The surface in question, on the ribosomal protein S18 acetylase RimI-like enzyme, was a patchwork of helices, strands and connecting loops, with both hydrophobic side chains and polar groups. The binder was a 117-residue nanobody, whose three variable loops are called CDR1, CDR2 and CDR3.

Target sequence: MTVPTTLQTRDGEMTLRYSELGDIDTILQLLADDPVSALRGDTARPEDRPAYEKAFHAIATTPANALLVVVAPSGDVVATMQLTAIPGMARRGSHRLQVEAVRVAASQRSSGIGGAMMRWVIDTAAPTLGASLIQLTSDEARTDAHRFYTKLGFEASHIGFKYSVEL

Starting nanobody: QVQLQESGGGLVQAGGSLRLSCAASGSTISTYPMGWYRQAPGKQRELVAVIFGGSIYYADSVKGRFTISRDNAKNTVYLQMDSLRPEDTAVYYCNAIQGLRFNDSYWGQGTQVTVSS

This is the structural model for those sequences.
């Protein structure tokens, strides 16, 4: 199995690939184009660009992490997601695949890109890694996302807790 | 850099068994998802089994017949193939993936398995 790979969507074939440095502006726009993210201050400010470039490089040099994008036939980046392979002691030391920051451009939200992305994670990425569990969290305000993941077979079996650390 | 060498292929009658070995050098296999893939003539290479940490995956076509294992002291991954069928005939490749770097994976040269009816 390789990346880039083709995803089948209602609007045709799209390409799933690793992000590149030139994708940063589009990825930030995808992350910011969301009411929940905007309330948290994810607004893609220019003064924050050096921090995002450092994060991109940290991800690119961390083997257990991947920042992926989906590219339409036009060449436009229309979706993004981030994956983390997590070793653990539970389940006889099995690995988990964490999915974060799944975003699809507003213009493409009816094309099935999100479903195609997640089916690739379930049917291809996880088996290739020997990962027996795929996990994610979703903000409790994102009720459409909750329905989306439930239809894909995810179970909302746990409560997520966050603690803000002052640095 | 990881270097992988498969061995143990050959000709076997249907119902028989073979054990494939994948000896690794250059790095420790415990830090990689280690997989077996196979490619029959005219077909795409397909995933057979993966071992990584305590996790093991098998393709549906081989569940119950094939067993993947590793020996960290010998830096070697094995594929025990039992109850072989003619459709298992293929070149078998060992593969190591560095985390989520699928394109930076390492491949062996392959070992031929032929199952006669």
């Amino acid at each position: 199995m390789t990346v880039p790979t083709t995803l089948q969507t209602r609007d045709g074939e799209m390409t799933l690939r690793y992000s590149e440095l030139g994708d940063i502006d589009t990825i930030l726009q995808l992350l910011a184009d969301d009411p929940v993210s905007a309330l948290r201050g994810d607004t893609a400010r220019p003064e924050d660009r050096p921090a995002y470039e450092k994060a991109f490089h940290a991800i690119a040099t961390t083997p257990a992490n991947a920042l992926l994008v989906v590219v339409a036939p036009s060449g436009d980046v229309v979706a993004t997601m981030q994956l983390t392979a997590i070793p653990g002691m539970a389940r006889r030391g099995s690995h988990r695949l964490q999915v974060e920051a799944v975003r699809v451009a507003a213009s493409q939200r009816s094309s099935g890109i999100g479903g195609a992305m997640m089916r690739w994670v379930i049917d291809t990425a996880a088996p290739t890694l020997g990962a027996s569990l795929i996990q994610l969290t979703s903000d409790e305000a994102r009720t459409d996302a909750h329905r989306f993941y439930t239809k894909l077979g995810f179970e909302a079996s746990h409560i997520g807790f966050k603690y803000s650390v002052e640095l | 850099q990881v270097q992988l060498q498969e061995s143990g292929g050959g000709l076997v009658q249907a119902g028989g068994s073979l054990r494939l070995s994948c000896a690794a050098s250059g790095s420790t296999i415990s830090t990689y998802p280690m997989g077996w893939y196979r490619q029959a003539p005219g077909k795409q290479r397909e995933l057979v089994a993966v071992i990584f940490g305590g996790s093991i995956y098998y393709a549906d076509s081989v569940k119950g017949r094939f067993t993947i294992s590793r020996d960290n002291a010998k830096n070697t991954v094995y594929l025990q193939m039992d109850s072989l069928r003619p459709e298992d005939t293929a070149v078998y490749y060992c593969n190591a993936i560095q985390g989520l770097r699928f394109n930076d994976s390492y491949w062996g040269q392959g070992t031929q398995v032929t199952v006669s009816s």

All structures were computer models, and every effect on binding was predicted from them rather than measured. Each variant was built on, and compared with, the best design so far, called the incumbent. Residues were numbered sequentially along each chain, not by an antibody scheme.

## Variant 1: position 57

With threonine in place of Tyr57 in CDR2, the nanobody's predicted affinity moved downward. The swap traded an aromatic ring for a short polar side chain, but neither design could be placed reliably on the target, so no contact explained the decline.

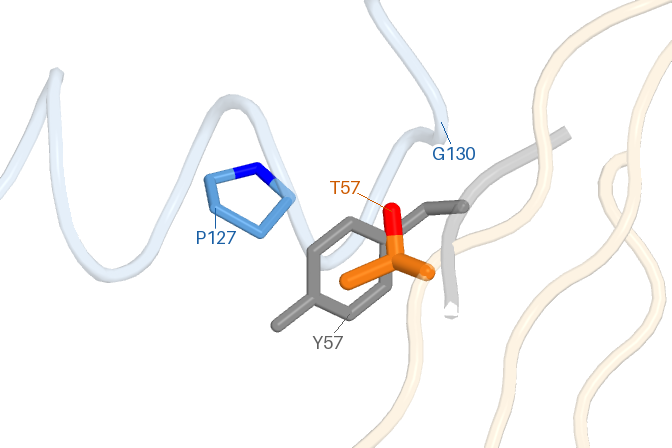
Threonine in place of Tyr57, with the old side chain gray, the new one orange, and target Pro127 and Gly130 blue. Throughout, dashed lines are the polar contacts of just the one model drawn; the description keeps to bonds found in a majority of the models.

## Variant 2: positions 102 and 103

A CDR3 variant with tryptophan in place of Phe102 and phenylalanine in place of Asn103 was compared with the incumbent, and its modelled binding was judged worse. Both swaps added bulk, but they came together and without a dependable pose, so neither could be blamed.

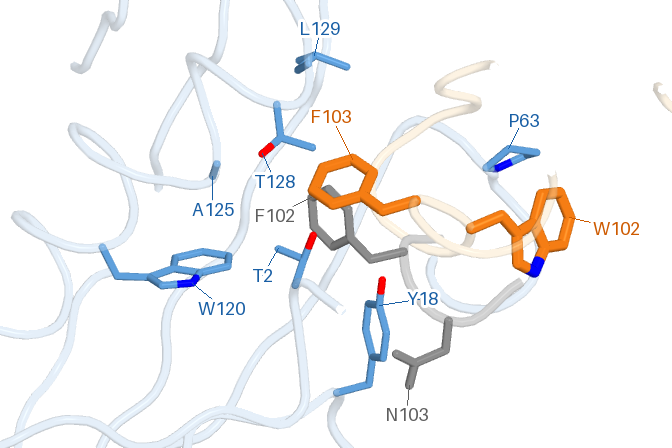
Tryptophan and phenylalanine in place of Phe102 and Asn103, with target Tyr18, Pro63 and Trp120.

## Variant 3: position 102

The binder with tyrosine in place of Phe102 was expected to bind less avidly than the incumbent. Only a hydroxyl had been added, and the uncertain placement offered no explanation. The starting design remained the incumbent.

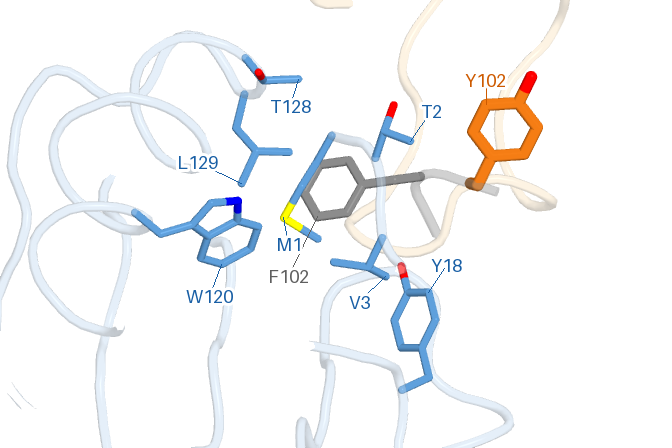
Tyrosine in place of Phe102, with target Val3, Tyr18 and Trp120.

## Variant 4: position 55

Tyrosine in place of Ser55 in CDR2 greatly helped predicted binding. The nanobody now took up a well-defined pose, with the new ring against target Ser94, Gly130, Ala131 and Ser132. A broad ring could plausibly bridge these two loops of small residues where serine was too short. This variant became the incumbent.

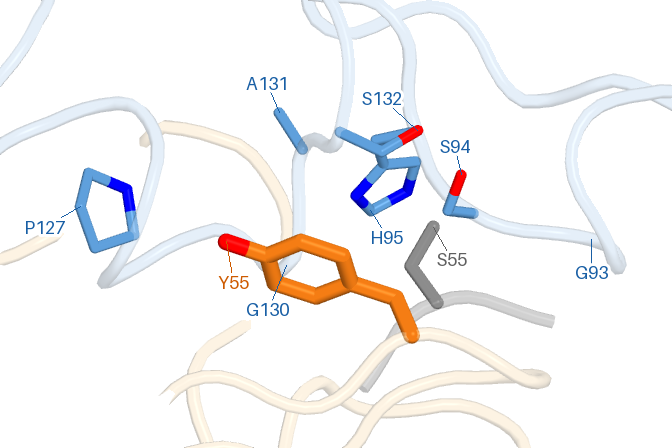
Tyrosine in place of Ser55, with target Ser94, Gly130, Ala131 and Ser132.

## Variant 5: position 52

Taken alone, asparagine in place of Phe52 in CDR2 was predicted to make binding far less tight. Phenylalanine had rested on target Ser94 and His95. Asparagine instead touched target Gly130 and hydrogen-bonded to His95 and the backbone of Leu129 and Gly130.

Elsewhere, binder Leu100 and Arg101 found new contacts, but Pro33, Leu100 and Phe102 parted from target His95, Leu129 and Val3, respectively. The new hydrogen bonds apparently could not repay the lost packing.

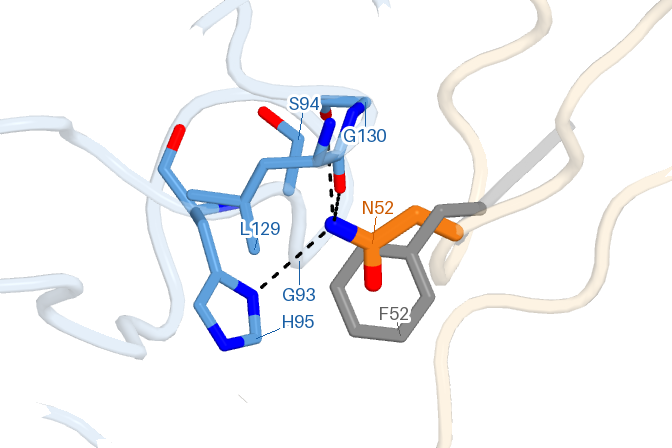
Asparagine in place of Phe52, with target Ser94, His95, Leu129 and Gly130.

## Variant 6: positions 33 and 97

With threonine in place of Pro33 in CDR1 and leucine in place of Ile97 in CDR3, computed affinity moved upward. Proline had touched target His95 and Leu129. Threonine gave up His95 but kept Leu129 and hydrogen-bonded to its backbone, which proline's side chain could not do. Leucine lay against target Thr128, as isoleucine had.

Binder Gln98, Leu100 and Phe102 gained contacts with target Pro63, Leu97 and Ala125, respectively, while Phe102 left target Leu129 and binder Asn103 lost its hydrogen bond to target Val3. Threonine's bond may have helped, but the credit could not be divided. Both swaps were carried forward.

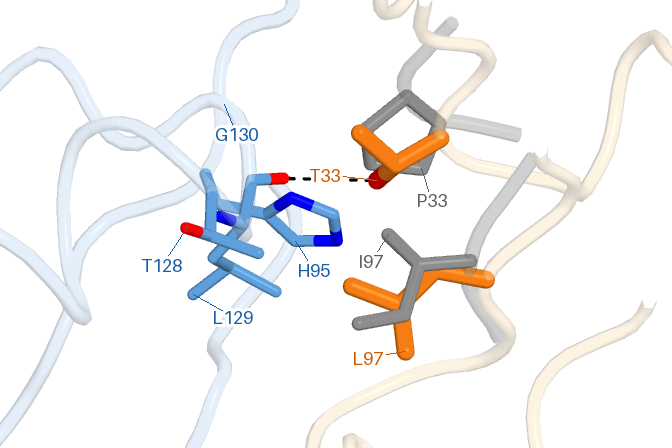
Threonine and leucine in place of Pro33 and Ile97, with target His95, Thr128 and Leu129.

## Variant 7: positions 57 and 99

A variant with arginine in place of both Tyr57 in CDR2 and Gly99 in CDR3 was judged far worse in modelled binding. Tyrosine had leaned on target Pro127, while glycine had only grazed target Pro63, Ala64 and Leu129. No reliable pose remained. Long, charged side chains may have suited these largely nonpolar spots poorly, though either swap could have been responsible.

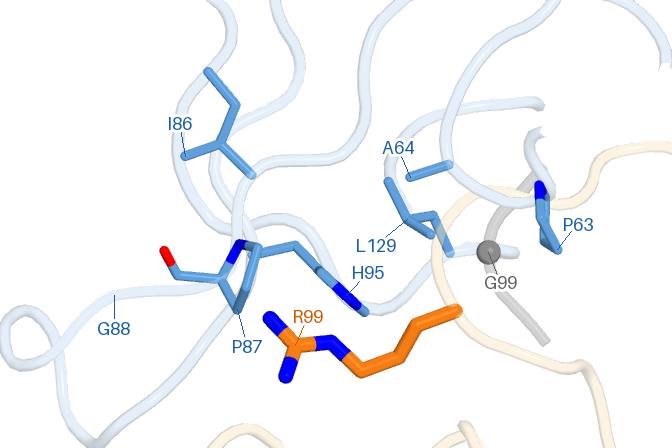
Arginine in place of Gly99, laid onto the earlier design's pose, with target Pro63, Ala64 and Leu129.

## Variant 8: position 102

The binder with asparagine in place of Phe102 was expected to bind far less avidly. The ring had nestled among target Met1, Val3, Trp120, Ala125 and Thr128. Asparagine kept the main-chain hydrogen bond to target Tyr18 and added a bond to the backbone of Val3, but lost all that packing, and neighbouring CDR3 contacts shifted. This mostly hydrophobic patch seemed to need covering more than it needed a polar partner.

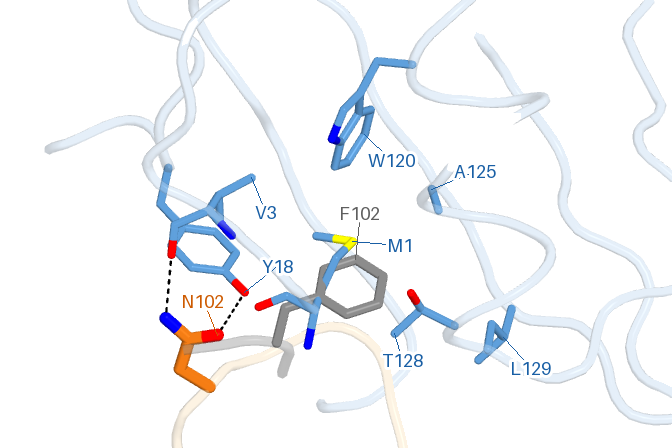
Asparagine in place of Phe102, with target Val3, Tyr18, Trp120 and Ala125.

## Variant 9: positions 52 and 53

Aspartate in place of Phe52, together with serine in place of Gly53, badly hurt predicted binding. In the incumbent's CDR2, the ring had covered target Gly93, Ser94 and His95, and glycine had brushed Arg92 and Gly93. The variant had no trustworthy placement. Loss of the ring was a reasonable suspect after variant 5, but this pair alone could not establish that.

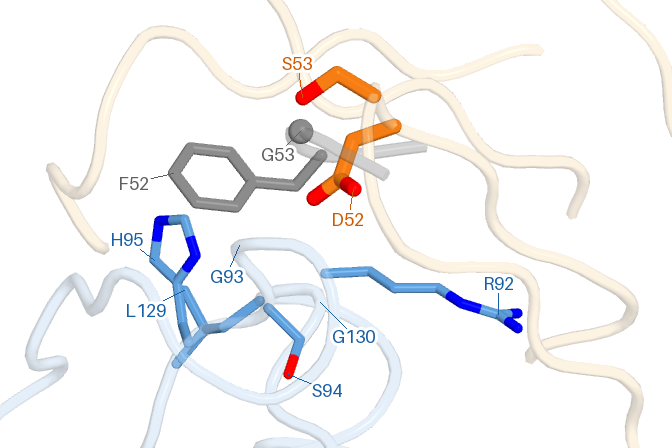
Aspartate and serine in place of Phe52 and Gly53, with target Arg92, Gly93, Ser94 and His95.

## Variant 10: position 99

On its own, alanine in place of Gly99 was predicted to make binding far less tight. Glycine had scarcely met target Pro63, Ala64 and Leu129, yet one added methyl group left the pose unresolved. There may have been no room for a side chain, or CDR3 may have needed a backbone shape that only glycine readily adopts.

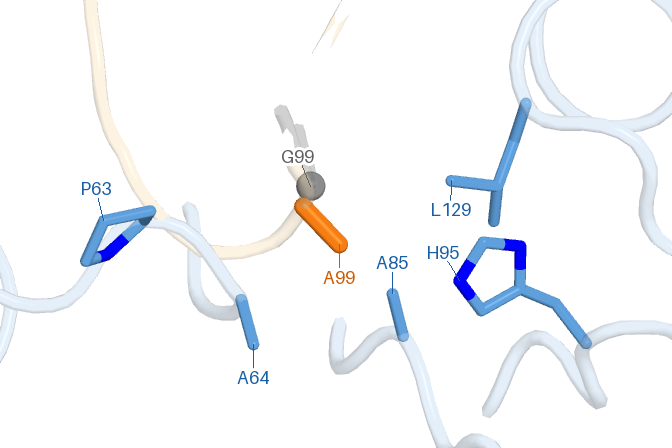
Alanine in place of Gly99, laid onto the earlier design's pose, with target Pro63, Ala64 and Leu129.

## Variant 11: positions 55 and 102

With histidine in place of Tyr55 and valine in place of Phe102, computed affinity moved sharply downward. Tyrosine had spanned the target loops at Ser94 and Gly130, and phenylalanine had covered the patch around target Trp120. The variant could not be placed with confidence. Both replacements were smaller and may have packed less well, but their effects were not separated.

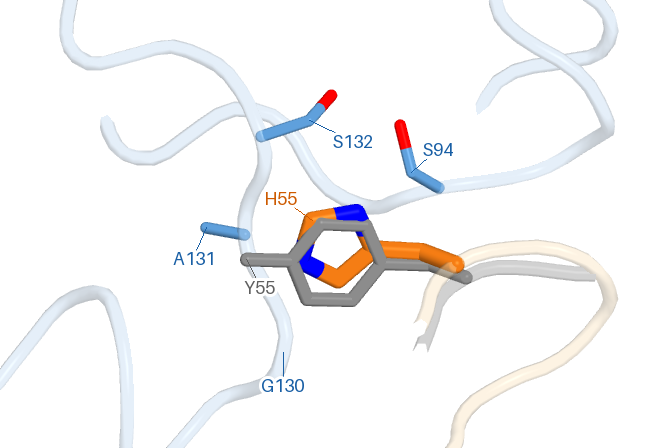
Histidine in place of Tyr55, with target Ser94, Gly130, Ala131 and Ser132.

## Variant 12: position 57

The variant with tryptophan in place of Tyr57 was compared with the incumbent, and its modelled binding was judged better. Both rings lay on target Pro127, so no new partner explained the gain. Aromatic faces pack well against proline, and the larger indole may have covered it more fully. This variant became the incumbent.

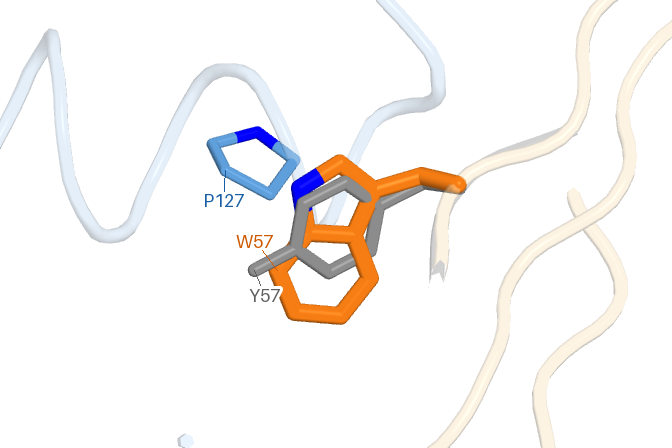
Tryptophan in place of Tyr57, with target Pro127.

## Variant 13: position 53

The binder with serine in place of Gly53 was expected to bind about as avidly as the incumbent. Glycine had skimmed target Arg92 and Gly93, whereas serine settled against Gly93 to no evident benefit, and the swap was not kept. Its harmlessness here suggested that aspartate had caused the decline in variant 9.

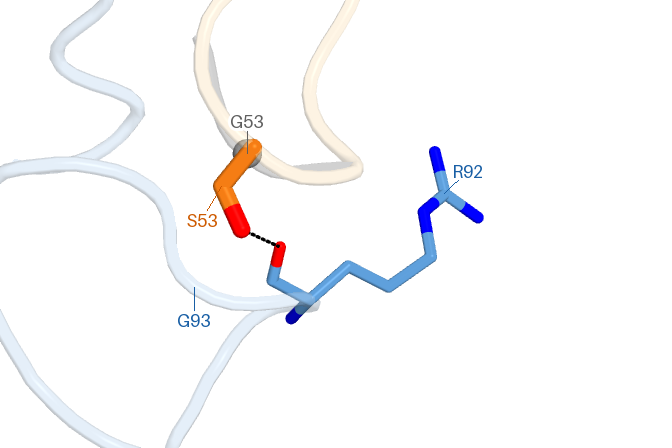
Serine in place of Gly53, with target Arg92 and Gly93.

## Variant 14: position 103

Phenylalanine in place of Asn103 in CDR3 severely hurt predicted binding. Asparagine had sat against target Tyr18, and the variant lacked a credible pose. Although two aromatic rings can pair favorably, the larger side chain may have crowded this spot or disturbed the loop.

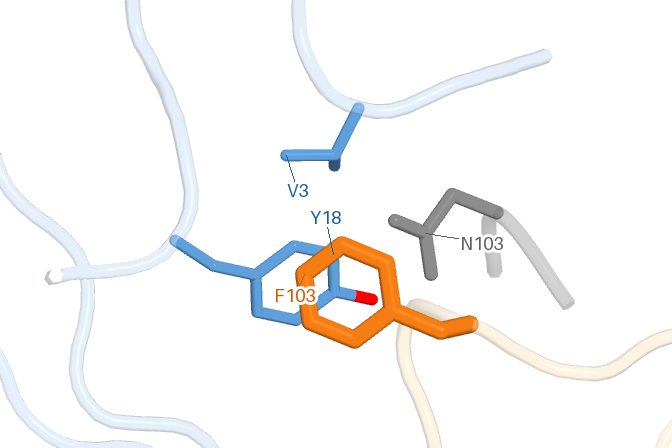
Phenylalanine in place of Asn103, laid onto the earlier design's pose, with target Val3 and Tyr18.

## Variant 15: position 55

Taken alone, phenylalanine in place of Tyr55 was predicted to leave binding about as tight. It met the same target residues, Ser94, Gly130, Ala131 and Ser132, implying that the ring mattered and the hydroxyl contributed little. The incumbent kept its tyrosine.

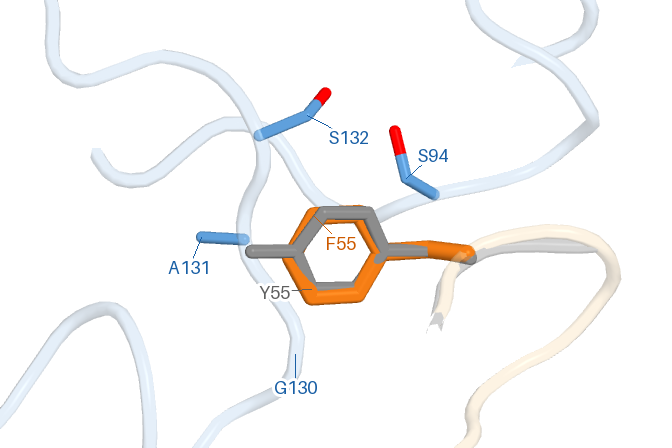
Phenylalanine in place of Tyr55, with target Ser94, Gly130, Ala131 and Ser132.

## Variant 16: position 52

With glutamine in place of Phe52, modelled affinity moved steeply downward. Phenylalanine had lain across target Gly93, Ser94 and His95, and without it the placement became uncertain. As with asparagine and aspartate, a polar side chain seemed a poor substitute for the flat, hydrophobic ring.

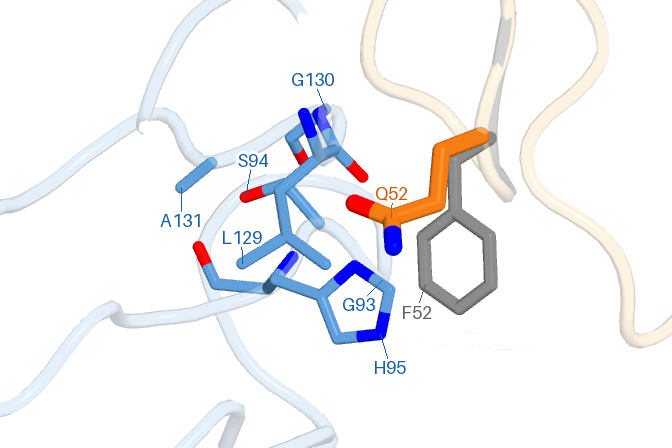
Glutamine in place of Phe52, laid onto the earlier design's pose, with target Gly93, Ser94 and His95.

## The resulting design

The best design overall was variant 12, which carried Thr33, Tyr55, Trp57 and Leu97. It had a confidently modelled interface and was predicted to bind far better than the start.

Final sequence: QVQLQESGGGLVQAGGSLRLSCAASGSTISTYTMGWYRQAPGKQRELVAVIFGGYIWYADSVKGRFTISRDNAKNTVYLQMDSLRPEDTAVYYCNALQGLRFNDSYWGQGTQVTVSS

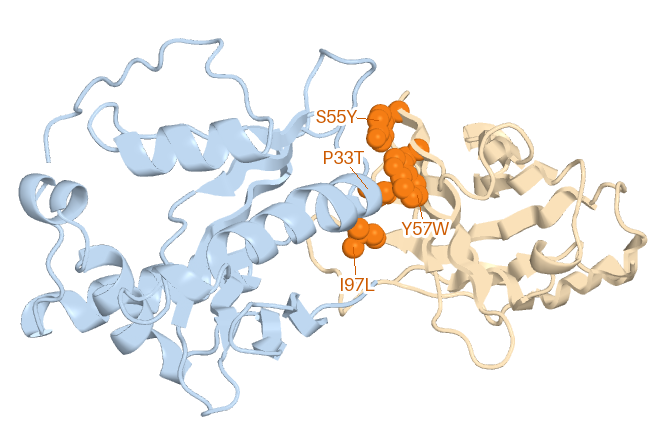
The whole final complex, with the target pale blue, the binder pale orange, and side chains that differ from the start as orange spheres.

In CDR2, the predictions favored aromatic rings: phenylalanine at 52 against target Gly93 to His95, tyrosine or phenylalanine at 55 across target Ser94 and Gly130 to Ser132, and tryptophan at 57 on target Pro127. Binder Thr33 and Leu97 were favored as a pair, the first hydrogen-bonding to the backbone of target Leu129 and the second touching target Thr128.

In CDR3, they favored glycine at 99, phenylalanine at 102 in the hydrophobic patch around target Val3 and Trp120, and asparagine over phenylalanine at 103. Binder Leu100 was never varied, but it lay among target residues including Ala64, Leu83 and Leu129, with its backbone hydrogen-bonded to target Tyr18 and Pro63, and so looked worth preserving.

The swaps to avoid, by these predictions, were a side chain at 99, a bulky ring at 103, and polar replacements for the phenylalanines at 52 and 102, even when they offered new hydrogen bonds.